An arginine on one helix of the Caudoviricetes head-to-tail adaptor offers a binder both a positive charge and a long side chain to pack against. Near it lie a tryptophan and a run of small alanines. A 79-residue minibinder is modelled across this surface, which it meets with its first and third helices.

Target sequence: MAEQSAIDAVKLQLADEANDLGITDVVIGGWLDSGLTETKTILAGWRAIAAKSAATEDVSESGSSRTIRLHERAIEMIRDWQSRADAEDKATMTDPLGRGRFASHRITRV

Starting binder: QSDKRYRLYLRLLITAEEEIEDLIENNPDDSEELKPLKKFIDTVKQSMEKKELSEEQFRKMLIEIQEMLIDIIESMSKQ

Structure prediction before any mutation:
């Protein structure tokens, strides 16, 4: 199980509503234990928030402006954290001895 | 509007698919439930491209995908 301090660090980057939406310490720890970086775990969390906050419209909550703002905020956070995750992956790929998510064909470029 | 939301939802599915690929790669012995979910996401993406889903149907499917993924992650943690 991932350390609670790592889980808490991820929780600081997610919405307060995350736990009520099912993004619990167990789920966050599971993401980290499954090999996701903290950045990718935060991204996964915001994606889940965006999906779950979109669903509240099925209950006809026309007065639930907080949920609408959460959904819109989650969309913005996904773009930010996706950019950070992409940068993380790119940094890994600039190390020729490192392991990347794609094959490098750069050996000798003339 | 609807074009922007379509692209956003497609991006959510793609990032979920990438997350699942990472999880399978890191946990090959404990990934049997993830493979059907990945297939389901791919099917949803195709349905979106063909405009065969209403926005409400799509939102419900996103919720289902996230619930399934969360359940699988919890199961893997308890194993």
């Amino acid at each position: 199980m991932a350390e609670q301090s790592a889980i808490d660090a991820v929780k600081l980057q997610l919405a307060d509503e995350a736990n009520d939406l099912g993004i619990t310490d167990v789920v966050i720890g599971g993401w980290l234990d499954s090999g996701l970086t903290e950045t990718k775990t935060i991204l996964a969390g915001w994606r889940a928030i965006a999906a779950k906050s979109a669903a509240t419209e099925d209950v006809s909550e026309s007065g639930s402006s907080r949920t609408i703002r959460l959904h819109e905020r989650a969309i913005e956070m996904i773009r930010d954290w996706q950019s950070r995750a992409d940068a993380e992956d790119k940094a890994t790929m600039t190390d020729p001895l490192g392991r990347g998510r794609f094959a490098s064909h750069r050996i000798t470029r003339v | 509007q609807s074009d922007k939301r379509y692209r956003l939802y497609l991006r959510l599915l793609i990032t979920a698919e990438e997350e699942i690929e990472d999880l399978i790669e890191n946990n090959p012995d404990d990934s049997e439930e993830l493979k059907p979910l990945k297939k389901f996401i791919d099917t949803v993406k195709q349905s979106m491209e063909k405009k065969e889903l209403s926005e409400e149907q799509f939102r419900k499917m996103l919720i289902e995908i996230q619930e399934m993924l969360i359940d699988i992650i919890e199961s893997m943690s308890k194993q």

All structures here are computed, as is every verdict on whether a change strengthens, weakens or preserves binding; nothing is measured. Each mutant is made from the running best, initially the starting binder, and every substitution is in the binder.

## Mutant 1: positions 19, 60 and 73

This mutant combines Glu19 to Lys, Lys60 to Ile and Ile73 to Asn. Glu19 hydrogen-bonds to target Trp31 and forms a salt bridge with Arg47. Ile73 packs against target Val27, Gly30 and Trp31, while Lys60 has no steady partner.

Against the running best, the variant loses on predicted affinity and cannot be placed reliably. Lysine beside Arg47 and a polar amide on a nonpolar patch are both plausible causes, but neither is tested alone.

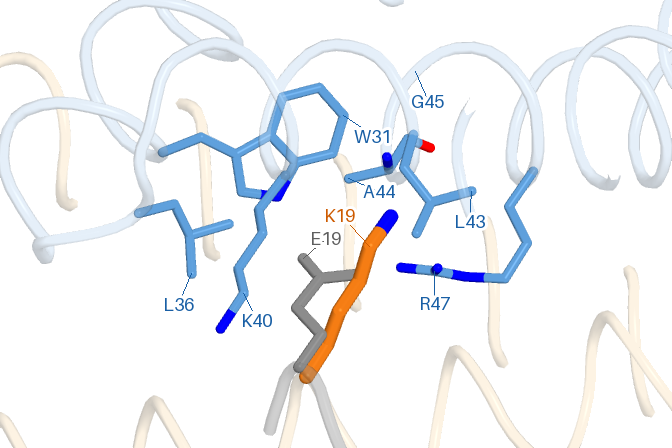
Glu19 to Lys, laid onto the earlier pose near target Trp31 and Arg47, with the old side chain gray, the new one orange and target residues blue. In every panel, a dashed line is a polar contact in that particular model; some don't hold up in repeat predictions, and the text doesn't count them.

## Mutant 2: positions 8, 12 and 59

The substitutions are Leu8 to Ile, Leu12 to His and Arg59 to Leu. The leucines rest on target Ile75 and Ala50, respectively; Arg59 lies against target Ala54 and pairs with Glu57.

The variant is predicted to bind more weakly than the running best. Its pose is uncertain. Reshaping the nonpolar contacts or removing the salt bridge could each be responsible.

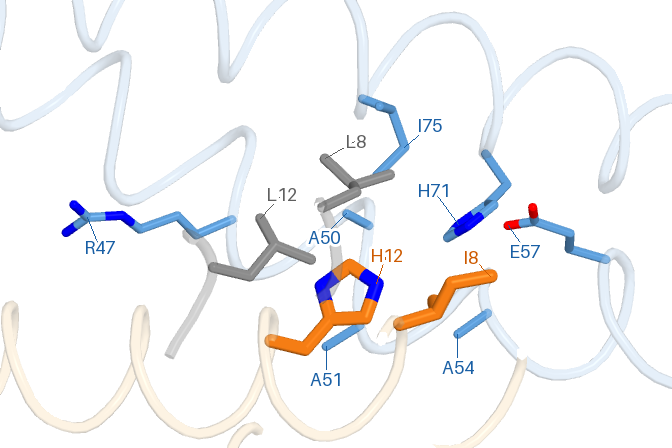
Leu8 to Ile and Leu12 to His, near target Ala50, His71 and Ile75.

## Mutant 3: positions 63, 73 and 77

Here Ile63 goes to Val, Ile73 to Ala and Ser77 to Ala. Ile63 touches target Ala55, Ile73 covers Val27, Gly30 and Trp31, and Ser77 grazes Met1, Val26 and Gly30.

Predicted target engagement improves greatly, and this mutant becomes the running best. Val63 only brushes target Ala51 and Lys52, Ala73 keeps the isoleucine's partners, and Ala77 adds light contact with target Gly29 and Asp33. Elsewhere, binder Gln66 gains target Arg47, and binder Met76 gains Ser34. Smaller side chains may let the third helix settle closer, though no single substitution can take the credit.

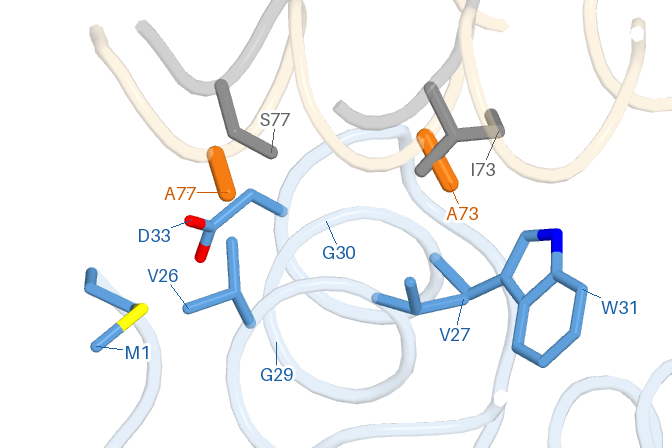
Ile73 to Ala and Ser77 to Ala, opposite target Val26, Val27, Gly30 and Trp31.

## Mutant 4: positions 56, 67 and 73

Glu56 to His and Glu67 to Pro accompany Ala73 to Lys. The glutamates only skim target Thr56 and Lys52, respectively, while Ala73 sits on Val27, Gly30 and Trp31.

This variant loses heavily to the running best on predicted affinity, and no dependable complex emerges. Proline may disrupt the third helix, and lysine brings length and charge to a spot that alanine already fills.

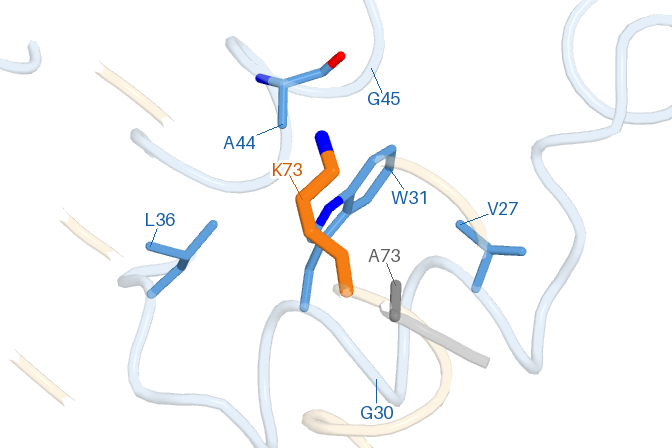
Ala73 to Lys, laid onto the earlier pose beside target Val27, Gly30 and Trp31.

## Mutant 5: positions 9, 18 and 77

The next mutant carries Tyr9 to Leu, Glu18 to Gln and Ala77 to Met. Tyr9 brushes target Ala54 and Ala55, Glu18 forms a salt bridge with target Arg47, and Ala77 lightly touches the surface around target Gly30.

Binding is expected to be weaker than for the running best. Met77 packs against target Met1, Val26, Gly29 and Gly30, but Leu9 and Gln18 hold no steady contact. The lost salt bridge may outweigh the added packing, or methionine may itself be too bulky.

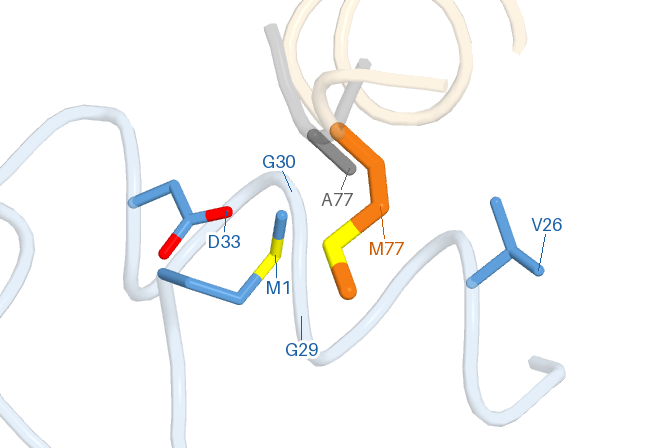
Ala77 to Met, near target Met1, Val26, Gly29 and Gly30.

## Mutant 6: position 70

Ile70, which packs against target Val27 from the third helix, changes to Leu.

Modelled engagement falls sharply, leaving no trustworthy pose. Leucine has the same volume but branches farther from the backbone, so the fit probably depends on shape as well as hydrophobicity.

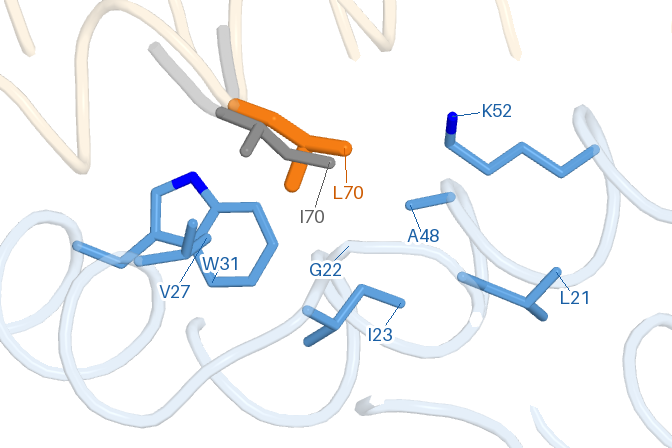
Ile70 to Leu, with target Ile23, Val27 and Trp31.

## Mutant 7: position 70

Ile70 to Ser puts a small polar group at the same contact with target Val27.

Against the running best, the serine variant loses by a wide margin on predicted affinity. Its placement is unresolved. Serine presumably cannot supply the nonpolar surface that isoleucine presents to the valine.

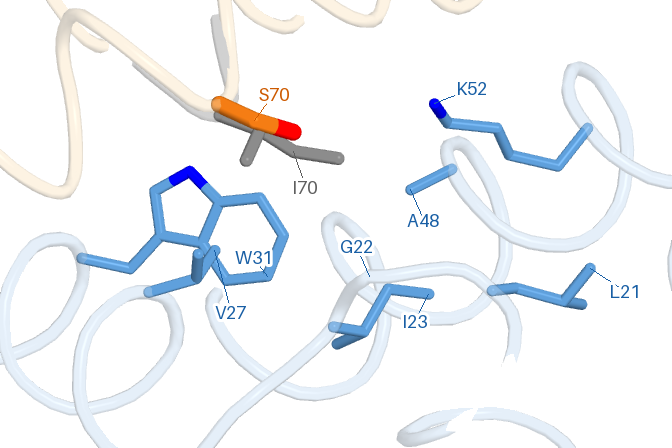
Ile70 to Ser, near target Val27, Trp31 and Ala48.

## Mutant 8: position 74

Glu74 to Phe replaces a side chain that lies against target Val26 and Val27.

The variant is predicted to bind far more weakly than the running best, with no settled position on the target. Valines might seem good partners for phenylalanine, but a rigid ring may not fit where flexible glutamate can lie flat and turn its charge toward water.

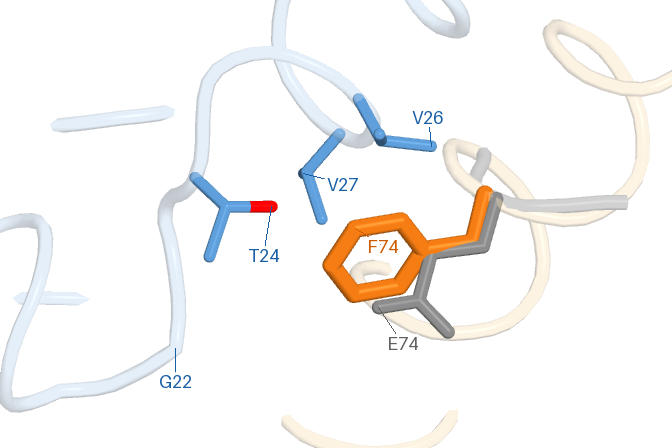
Glu74 to Phe, laid onto the earlier pose by target Val26 and Val27.

## Mutant 9: position 12

Leu12 to Gln alters the first helix where it meets target Ala50.

Predicted engagement is greatly reduced, and the model finds no convincing arrangement. An alanine side chain offers an amide no hydrogen bond, so glutamine likely gives up nonpolar packing for nothing in return.

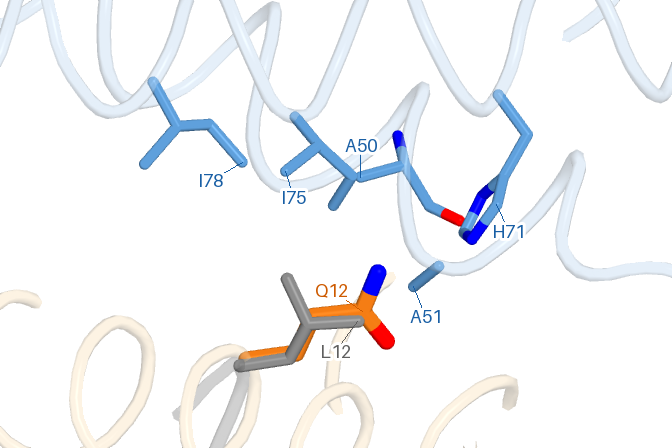
Leu12 to Gln, laid onto the earlier pose near target Ala50, Ile75 and Ile78.

## Mutant 10: position 19

Glu19 changes to Pro. In the running best, this glutamate hydrogen-bonds to target Trp31, packs against Ala44 and pairs with Arg47.

The proline variant loses badly on computed affinity. Pro19 merely grazes target Leu36, and new contacts from binder Leu23 to target Ser34 and binder Ile70 to target Trp31 do not compensate. Losing the polar bonds probably hurts, as may placing proline within a helix.

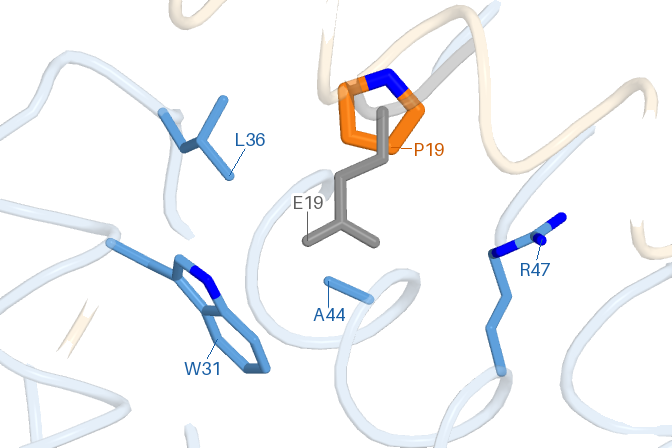
Glu19 to Pro, among target Trp31, Leu36, Ala44 and Arg47.

## Mutant 11: position 70

Ile70 to Glu introduces an acid at the contact with target Val27.

Binding is expected to be much weaker than for the running best, and the pose is again unreliable. Burying a charge is costly, but since leucine and serine also lose, the broader inference is that this spot needs isoleucine's particular nonpolar shape.

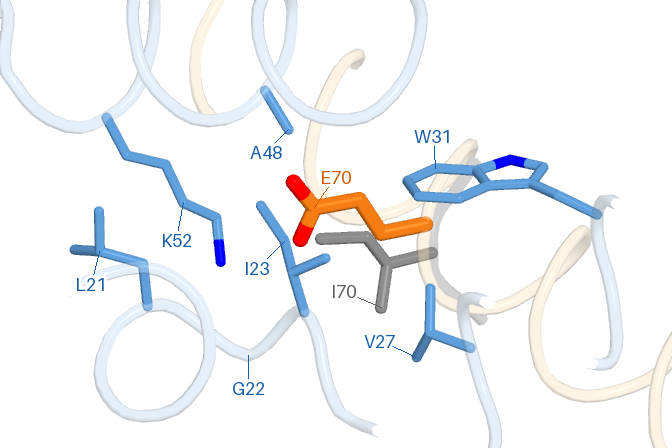
Ile70 to Glu, laid onto the earlier pose near target Val27, Trp31 and Lys52.

## Mutant 12: positions 26, 56 and 63

This mutant joins Asn26 to Trp, Glu56 to Thr and Val63 to Ile. Asn26 rests on target Gly35 and hydrogen-bonds to its backbone. Glu56 skims target Thr56, and Val63 skims Ala51 and Lys52.

Modelled engagement drops far below that of the running best. Trp26 loses the hydrogen bond and packs against target Gly35, His105 and Arg106, while Thr56 of the binder has no steady partner. Binder Ile63 meets target Ala51, and binder Leu12 gains target Ile78. The added packing does not explain the loss, and the cause is not isolated.

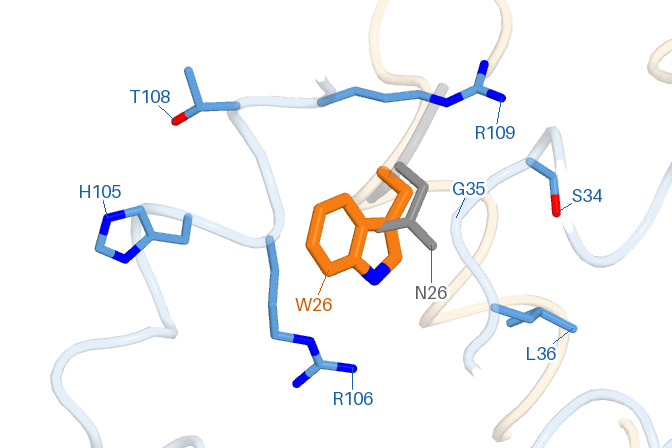
Asn26 to Trp, with target Gly35, His105 and Arg106.

## Mutant 13: position 23

Leu23, a first-helix residue nestled against target Leu36, becomes Glu.

Against the running best, the variant suffers a large loss in predicted affinity and cannot be positioned with confidence. A carboxylate is likely a poor replacement in a contact between leucines.

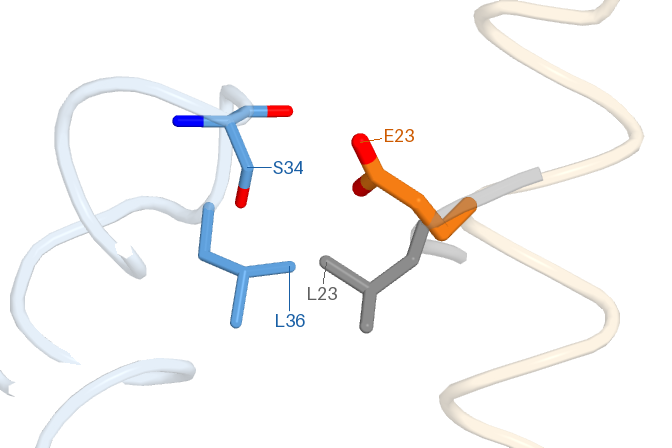
Leu23 to Glu, laid onto the earlier pose beside target Ser34 and Leu36.

## Mutant 14: position 15

Thr15 to Ser removes a methyl group from a residue that packs against target Arg47 and shares a backbone hydrogen bond with it.

The variant is predicted to bind more tightly and becomes the running best. Ser15 keeps those interactions and adds a further hydrogen bond to Arg47, perhaps because its hydroxyl turns more freely. Elsewhere, binder Arg59 gains target Ala55, while binder Ala73 loses target Gly30.

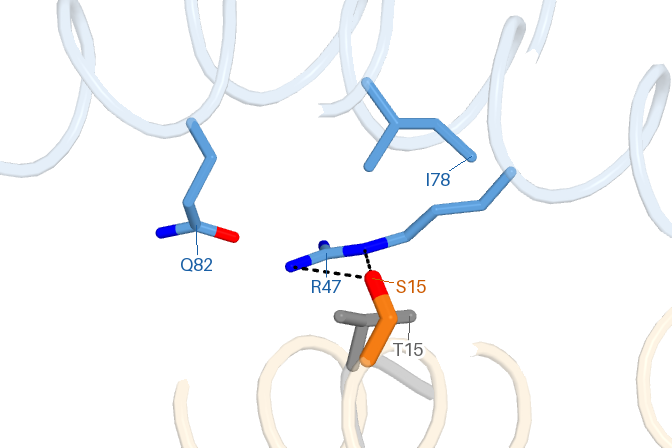
Thr15 to Ser, with target Arg47, Ile78 and Gln82.

## Mutant 15: position 5

Arg5 to Lys retains the positive charge of a residue that forms a salt bridge with target Glu57.

Predicted engagement is comparable to that of the running best, which keeps its arginine. Lys5 makes no lasting contact, suggesting that this salt bridge at the edge of the site contributes little.

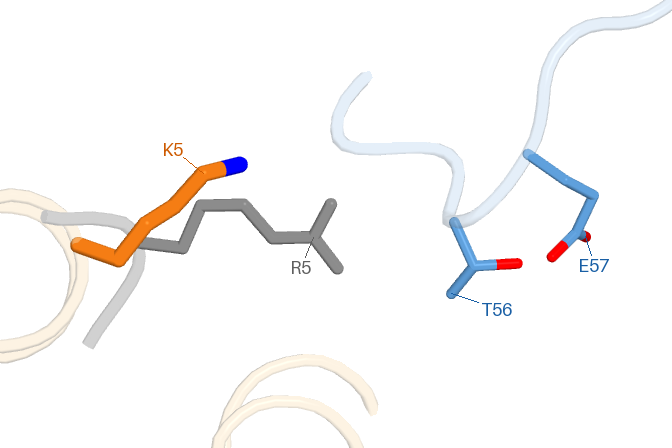
Arg5 to Lys, near target Thr56 and Glu57.

## Mutant 16: position 26

Asn26 to Leu replaces the amide that lies on target Gly35 and hydrogen-bonds to its backbone.

The leucine variant wins on predicted affinity and is carried forward as the running best. Leu26 gives up the hydrogen bond but packs against both Gly35 and Leu36, probably extending the nonpolar contact made by binder Leu23. Tryptophan, tried only alongside other substitutions, does not pack on Leu36.

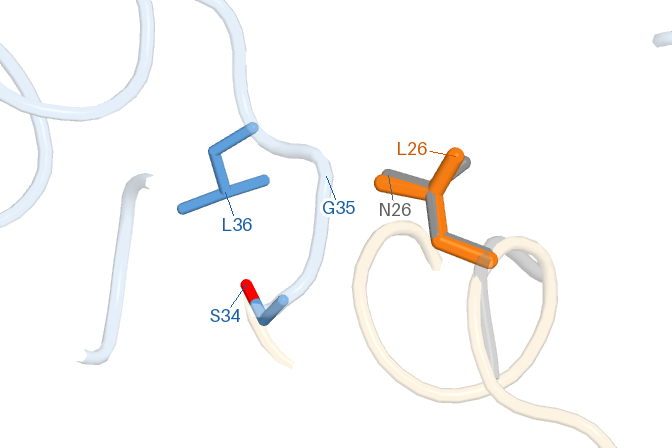
Asn26 to Leu, against the target loop at Gly35 and Leu36.

## Mutant 17: position 63

Val63 to Ile, now made alone, enlarges a residue in faint contact with target Ala51.

The variant and the running best are expected to bind about equally, so valine stays. Ile63 only brushes target Ala51 and Lys52. This suggests that the other substitutions drive the outcomes of mutants 3 and 12, although the surrounding sequence has since changed.

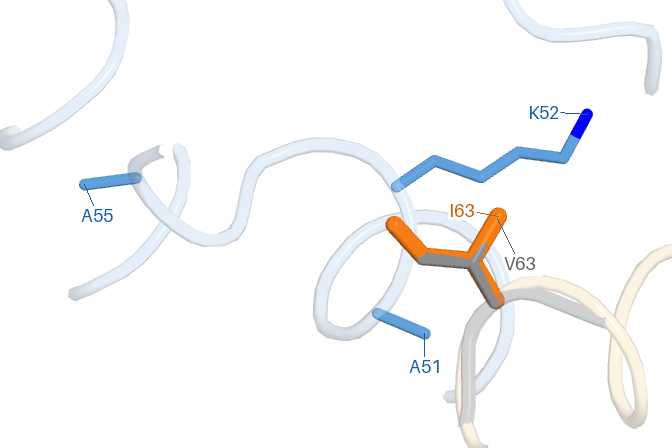
Val63 to Ile, opposite target Ala51, Lys52 and Ala55.

## Mutant 18: position 12

Leu12 to Ile moves the branch point of the side chain resting on target Ala50.

Predicted engagement is much reduced relative to the running best. Ile12 keeps Ala50 and even adds target Ile75, so the contacts do not account for the loss. Together with the glutamine result, it suggests a need for leucine's shape as well as its nonpolar character.

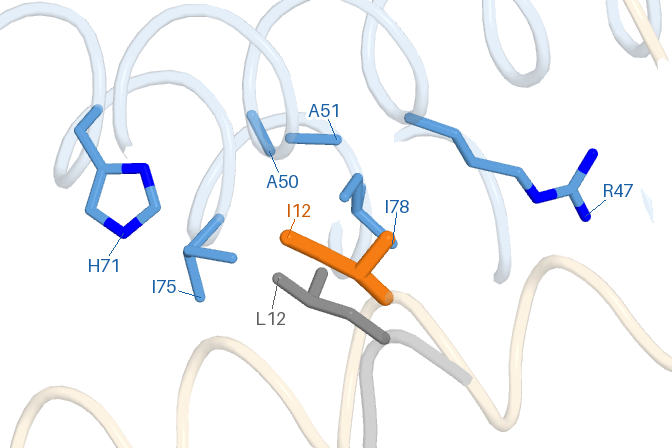
Leu12 to Ile, near target Ala50, Ile75 and Ile78.

## The resulting design

The best design overall is mutant 16, which carries Thr15 to Ser, Asn26 to Leu, Ile63 to Val, Ile73 to Ala and Ser77 to Ala. It is predicted to bind far better than the starting binder, with a confidently modelled interface.

Final binder: QSDKRYRLYLRLLISAEEEIEDLIELNPDDSEELKPLKKFIDTVKQSMEKKELSEEQFRKMLVEIQEMLIDIAESMAKQ

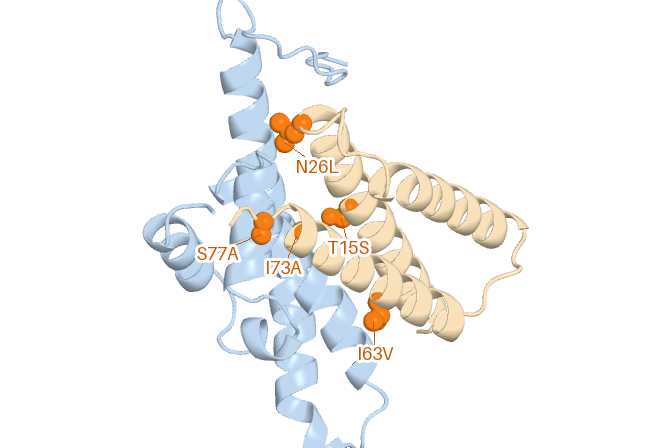
The final complex, with the target pale blue, the binder pale orange and side chains that differ from the start shown as orange spheres.

## What this target wants

The predictions favor a polar cluster around target Arg47: serine at binder position 15 for hydrogen bonding, and glutamates at 18 and 19 for salt bridges, with Glu19 also reaching target Trp31. Around this cluster they favor closely fitted nonpolar side chains: Leu12 on target Ala50, Leu23 and Leu26 on target Leu36, and Ile70 on target Val27.

Toward the end of the third helix, the favored design has small alanines at 73 and 77, though their benefit is seen only in combination, and keeps flexible Glu74 against target Val26 and Val27. Position 63 accepts valine or isoleucine, and position 5 arginine or lysine.

The predictions argue against polar or charged replacements at 12, 23 and 70, phenylalanine at 74, and proline in the contacting helices. Even exchanging leucine and isoleucine at 12 or 70 is costly in the models, so an extra contact or a similar chemistry is no substitute for the shape that fits.